# Shaping a minibinder around a nucleotidyl transferase tyrosine

A tyrosine near the end of a helix, just ahead of an acidic loop, is the most distinctive residue of this site. It belongs to the target, a polymerase nucleotidyl transferase domain-containing protein from Geosporobacter ferrireducens.

Target sequence: MRNFKREIENLKEGIARRFHPKAIVVFGSCAAGTATEKSDIDLCVIIETDNKRKLNGVMSEYIYAEDGLDFDQPVDLLIYTPEEWDKHVKTPGSFANLIEKKGEMIYG

The starting binder had 66 residues, with two helices joined by a loop.

Starting sequence: RRSLRAIRRLRRRRFYLLIMQFKLFFGGYDPDGGEPPDPEDVEIFLEFLEKAYESFKRRVAEIEAQ

This is the structural model for those sequences.
Amino acid sequence: MRNFKREIENLKEGIARRFHPKAIVVFGSCAAGTATEKSDIDLCVIIETDNKRKLNGVMSEYIYAEDGLDFDQPVDLLIYTPEEWDKHVKTPGSFANLIEKKGEMIYG
Amino acid sequence: RRSLRAIRRLRRRRFYLLIMQFKLFFGGYDPDGGEPPDPEDVEIFLEFLEKAYESFKRRVAEIEAQ
């Protein structure tokens, strides 16, 4: 029903401009083409950091507090460092592997 | 009428932010085996929730005064 393409583009541009990640991958129902009006927007952000919890918090505050980002959906942010991503992305059964296979890279 | 929509949007976005912060601090956002939070992380998170709630109340009051 809904694809949220405009909202995802706004999120991508805002996150990329402010945080300069290595990559952003959309996953979940938006990537699968099964999103409905009630669906989350699921984003995986590959970015170097020494504290994923802190960075996720700062990034979450930015995207929800920024009046210029046009979305009304819950946004789920999942952060991997590049090292963590490389460690897990080829491992069958890992979540990074699922994102690699089923997600859509939108930045990077 | 515009104030009501603005407040509803603010409530929804703040609610989603709080939910995501809760998931973040209790490890729901690291599906490939990250380190779980310790008791000090929980205390820091609870202080964050209190500050976020006060900020939310302040923003609603500002919007209602417009």

Every structure and binding outcome here came from computation, not experiment. Each step mutated the running best, and only predicted improvements were carried forward.

## 1. Tyr29Ala

Introduced into the binder's loop, Tyr29Ala left predicted affinity about the same. Neither version could be placed reliably on the target, so removing the ring revealed little about its role. The starting design remained the running best.

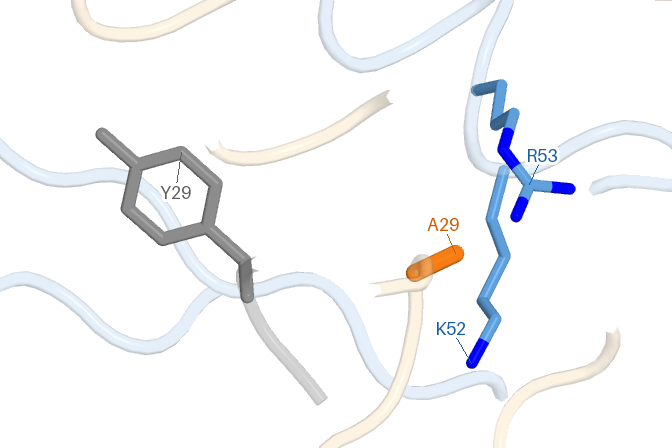
Tyr29Ala, with the old binder laid onto the new pose, the old side chain gray, the new one orange, and target Lys52 and Arg53 blue. Throughout, dashed lines are the polar contacts of just the one model drawn; only those that persist from model to model count as bonds in the text.

## 2. Arg12Lys

Arg12Lys was made in the first helix, and the computed outcome was essentially no change in binding. Lysine preserved the positive charge and just grazed target Asp72, but the parent offered no dependable pose for comparison. The mutation was not kept.

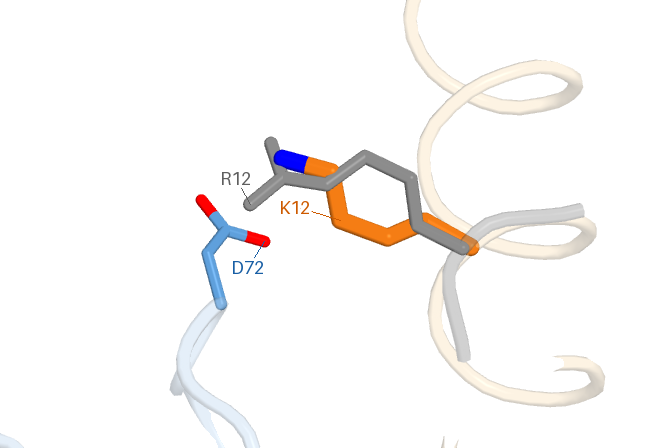
Arg12Lys beside target Asp72.

## 3. Tyr16Glu and Asp30Ala

With Tyr16Glu and Asp30Ala, predicted binding deteriorated relative to the running best. One replaced a first-helix aromatic ring with an acid, and the other removed an acid from the loop. Both poses were uncertain, so contacts could not explain the decline. The pair was dropped.

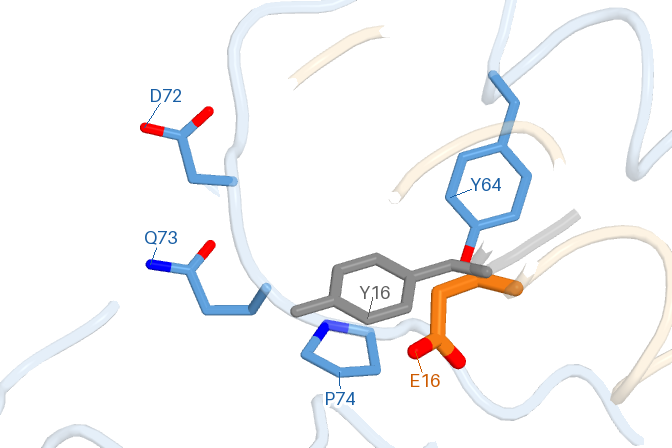
Tyr16Glu with target Tyr64, Asp72, Gln73 and Pro74.

## 4. Arg13Gly

The computed verdict on Arg13Gly was reduced binding. Again there was no trustworthy pose before or after. Glycine removes a long, charged side chain and tends to loosen helices, and either effect might have mattered in the first helix. Arg13 stayed.

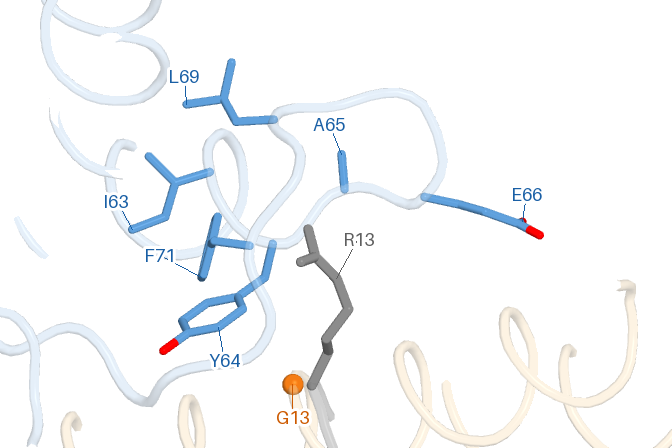
Arg13Gly with target Ile63, Tyr64, Ala65, Glu66, Leu69 and Phe71.

## 5. Arg9Glu, Tyr16Leu and Pro36Trp

The variant carrying Arg9Glu, Tyr16Leu and Pro36Trp was predicted to bind less strongly than the running best. It reversed a charge and removed a ring in the first helix, while adding bulk to the loop. Its placement remained unresolved, and it was discarded with no single mutation identifiable as the cause.

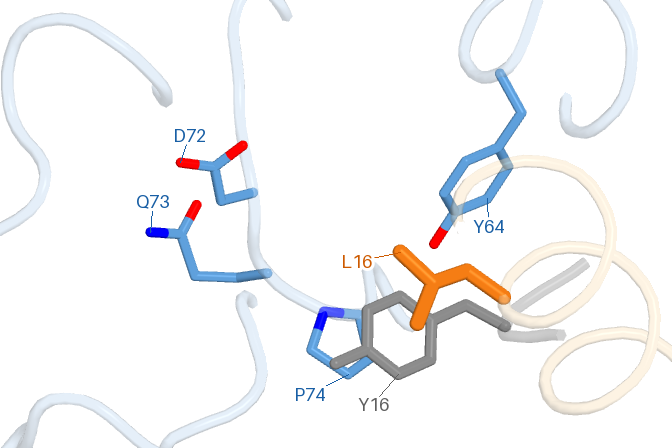
Tyr16Leu with target Tyr64, Asp72, Gln73 and Pro74.

## 6. Ala6Gln and Leu17His

Introduced into the first helix, Ala6Gln and Leu17His improved predicted affinity. A defined pose now emerged, with binder His17 resting against target Ser60, Glu61 and Tyr64, while binder Gln6 made no lasting contact. A ring with polar edges plausibly suited that mix of hydroxyl, acid and aromatic groups, although the two mutations were never separated. Both entered the running best.

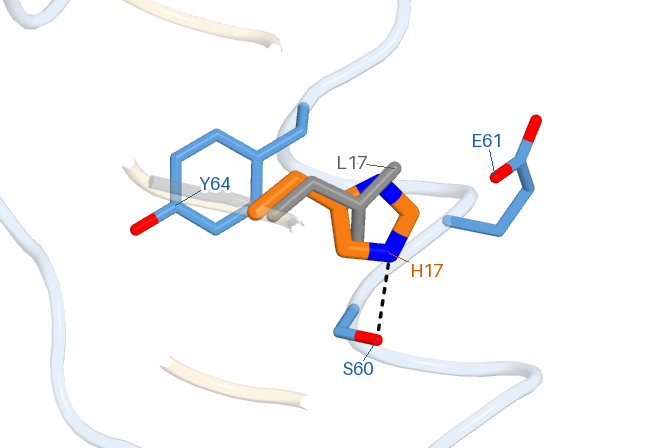
Leu17His with target Ser60, Glu61 and Tyr64.

## 7. Arg9Tyr, Arg13Tyr and Tyr16Arg

The first helix next received Arg9Tyr, Arg13Tyr and Tyr16Arg, and the outcome was a large decline in predicted binding.

In the running best, binder Arg9 formed salt bridges with target Asp70 and Asp72 and hydrogen-bonded to the backbone of Phe71. Binder Arg13 lay against target Tyr64 and Phe71, bonding to the backbone there and at Ile63, Ala65 and Leu69. Binder Tyr16 covered target Tyr64, Gln73 and Pro74.

The variant had no reliable pose and was rejected. Tyrosine probably could not replace arginine's charge and array of hydrogen-bond donors against this acidic loop, though losing the ring at position 16 may also have contributed.

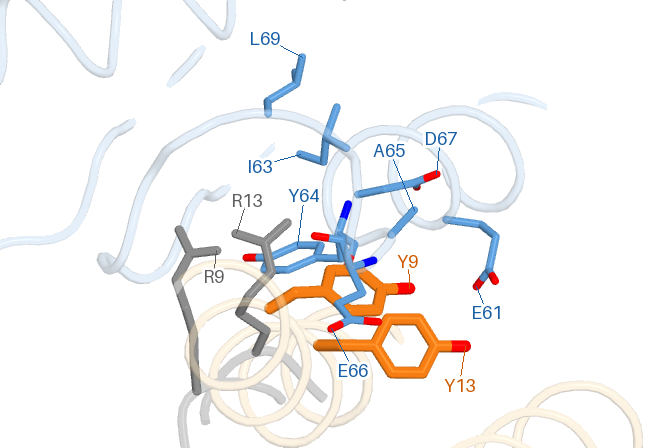
Arg13Tyr and Arg9Tyr laid onto the earlier design's pose, with target residues including Tyr64, Glu66, Asp67 and Leu69.

## 8. Leu24Val

With Leu24Val, modelled binding improved over the running best. Both side chains sat late in the first helix, against target Arg53 and Asn56. The gains came elsewhere, as binder Phe25 met target Arg53 and binder Phe48 met target Gly57. The shorter valine may have let its neighbors settle closer to the target helix. It was carried forward.

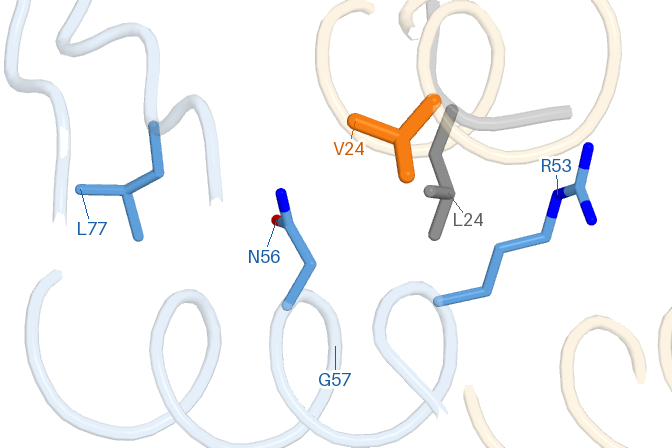
Leu24Val with target Arg53, Asn56, Gly57 and Leu77.

## 9. Ile19Arg

The verdict on Ile19Arg was improved predicted binding, and it was kept. Isoleucine had made no consistent contact from this first-helix position, and arginine only brushed target Pro74. Binder His17 gained a hydrogen bond to target Ser60, while binder Asp41 and Phe48 lost their packing against target Arg53 and Gly57, respectively. Extra positive charge near an acidic surface may have helped, but the contacts gave no clear explanation.

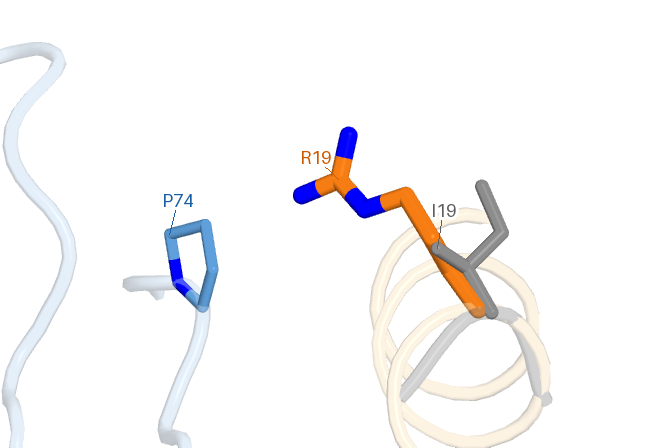
Ile19Arg beside target Pro74.

## 10. Leu10Tyr and Arg59Gln

The Leu10Tyr and Arg59Gln variant was expected to bind less strongly than the running best. Both original residues, one on each helix, had touched target Glu66. Tyrosine maintained its contact, but glutamine did not.

Despite some gains elsewhere, binder Arg14 lost its salt bridge to target Glu61, and hydrogen bonds to target Tyr64 and His88 disappeared. Removing a positive charge beside a glutamate was one plausible cost. Neither mutation was retained.

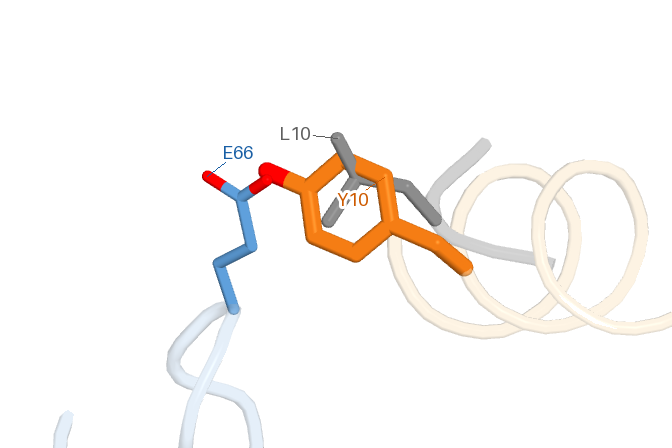
Leu10Tyr beside target Glu66.

## 11. Pro37Ala and Phe48Leu

Introduced together, Pro37Ala and Phe48Leu raised computed affinity. In the loop, alanine only skimmed target Arg53, where proline had packed. In the second helix, leucine settled onto target Gly57, which phenylalanine had scarcely reached. Glycine leaves a shallow patch on a helix, and leucine perhaps fitted it better than a rigid ring. Both mutations joined the running best, although binder His17 lost its hydrogen bond to target Ser60.

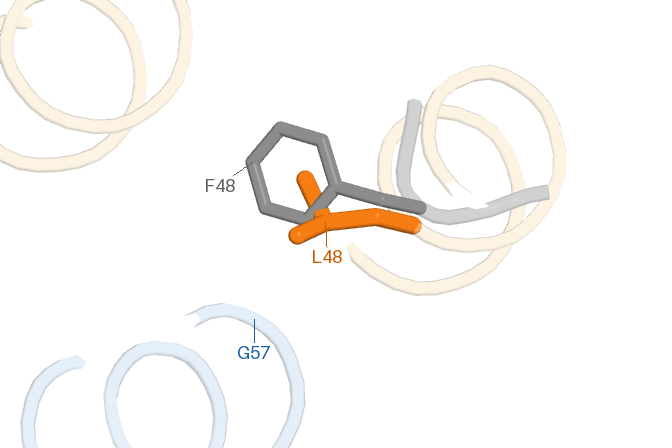
Phe48Leu beside target Gly57.

## 12. Pro31Ile and Ser55Arg

The binder was given Pro31Ile and Ser55Arg, and predicted binding declined. In the loop, isoleucine lay against target Leu78 and Phe95, as proline had. In the second helix, arginine traded serine's hydrogen bond to target Glu66 for a salt bridge with Glu61 and contact with Ala65. Binder Arg14 lost its own bridge to target Glu61, so the new one may have been merely an exchange. The pair was set aside.

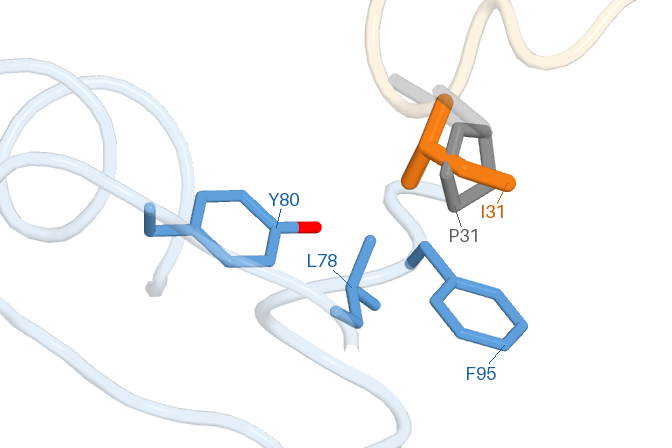
Pro31Ile with target Leu78, Tyr80 and Phe95.

## 13. Tyr16Trp, Met20Gln and Lys51Arg

With Tyr16Trp, Met20Gln and Lys51Arg, predicted binding improved, and all three were kept. Tryptophan preserved tyrosine's contacts with target Tyr64, Gln73 and Pro74 and extended them to Asp72. Methionine had leaned on target Asp76 and Leu77, whereas glutamine hydrogen-bonded to Asn56 and the Leu77 backbone. From the second helix, arginine formed a salt bridge with target Glu61, which lysine had hardly touched.

Binder Arg12 took over from Arg9 in pairing with target Asp72, and binder His17 and Tyr29 gained hydrogen bonds to target Ser60 and the Ile79 backbone. Binder Arg14 and Gln21 gave up their bonds to target Glu61 and Asn56. A broader ring and better polar pairing were both plausible benefits, but the credit could not be divided.

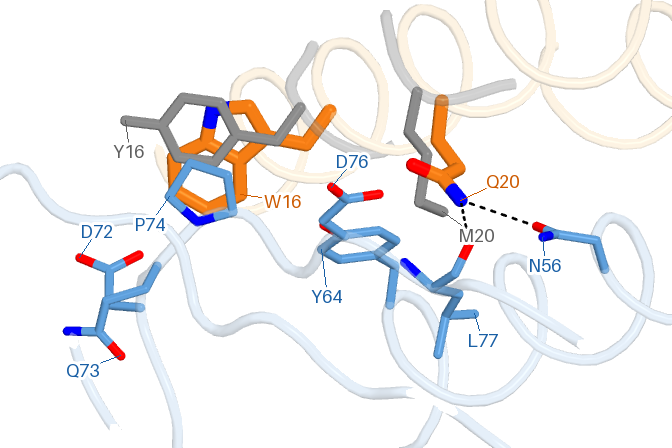
Tyr16Trp and Met20Gln with target Asn56, Tyr64, Asp72, Gln73, Pro74, Asp76 and Leu77.

## 14. Gly34Pro and Leu46Arg

The modelled verdict on Gly34Pro and Leu46Arg was reduced binding. Proline made glancing contact with target Lys52 and Arg53, where glycine had made no steady one, and position 46 in the second helix stayed unengaged. Hydrogen bonds to the target backbone at Phe71 and Ile79 were lost, and binder Asp30 replaced Pro31 against target Leu78. Proline's restricted backbone may have shifted the loop, though an indirect effect of arginine was also possible. Both were dropped.

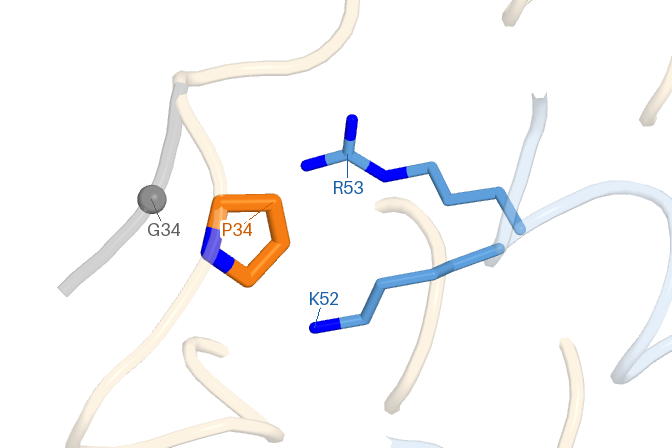
Gly34Pro with target Lys52 and Arg53.

## 15. His17Val, Val24Glu and Pro31Val

The variant combining His17Val, Val24Glu and Pro31Val was predicted to bind far less strongly than the running best. Binder Val17 still touched target Tyr64 but lacked histidine's hydrogen bond to Ser60 and its packing against Ser60 and Glu61. Binder Glu24 retained valine's contacts and added a hydrogen bond to target Asn56, while binder Val31 stayed against target Leu78 and Phe95.

New salt bridges appeared elsewhere, but binder Gln21 and Tyr29 lost hydrogen bonds to target Ser60 and Ile79. Losing histidine and placing a charge at a packed position could each have been costly. The variant was rejected.

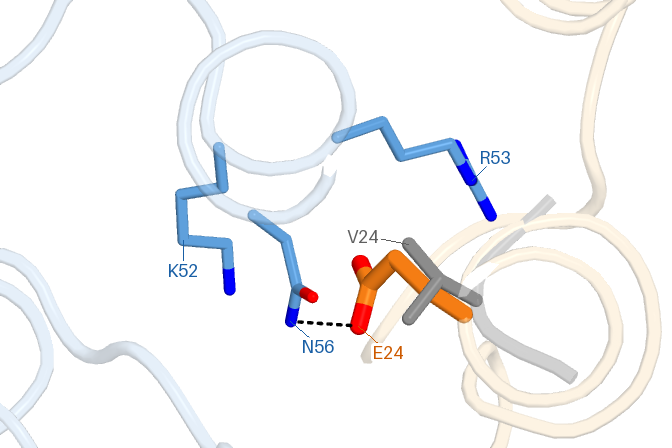
Val24Glu with target Lys52, Arg53 and Asn56.

## 16. Gly28Pro

Introduced into the loop, Gly28Pro roughly conserved predicted affinity. Neither residue engaged the target steadily, which may explain the tolerance. The running best kept its glycine.

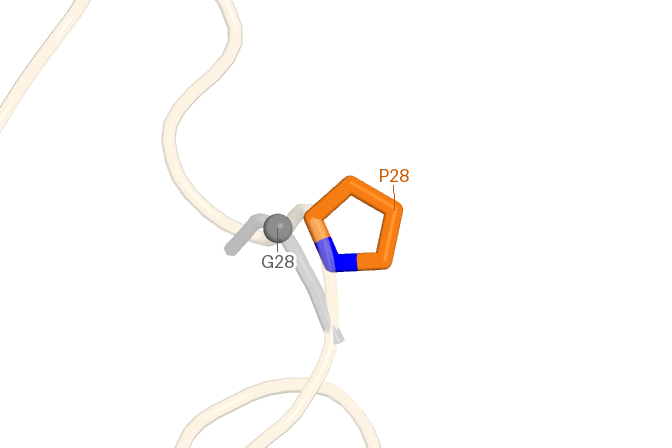
Gly28Pro, with no target residue close enough to be drawn.

## The resulting design

The overall best came from step 13, with a confidently modelled interface and far better predicted binding than the start. It carried Ala6Gln, Tyr16Trp, Leu17His, Ile19Arg, Met20Gln, Leu24Val, Pro37Ala, Phe48Leu and Lys51Arg.

Final sequence: RRSLRQIRRLRRRRFWHLRQQFKVFFGGYDPDGGEPADPEDVEIFLELLERAYESFKRRVAEIEAQ

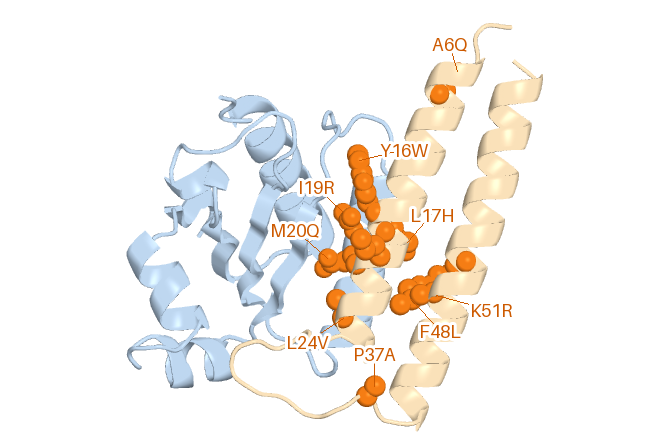
The final complex, with the target pale blue, the binder pale orange and side chains that differ from the start as orange spheres.

## What this target wants

The predictions favor a first helix that carries most of the interface. Arginines at binder positions 9, 12 and 13 engage the backbone and charge of the target's acidic loop, and a broad aromatic at 16 covers target Tyr64 and Pro74. Histidine at 17 and glutamines at 20 and 21 supply hydrogen bonds around target Ser60 and Asn56. Valine at 24 and arginine at 19 have the cleanest support, since each improved predicted binding on its own.

In the favored model, binder Tyr29, Pro31 and Asp32 cover the patch around target Leu78, Tyr80 and Phe95. The second helix offers an acid at 41 to target Arg53, leucine at 48 to target Gly57, and arginine at 51 to target Glu61.

The predictions disfavor removing binder Arg13. Less certainly, because the mutations came in groups, they also disfavor losing Arg9, the aromatic ring at 16 or His17, and placing an acid at 24 or proline at 34.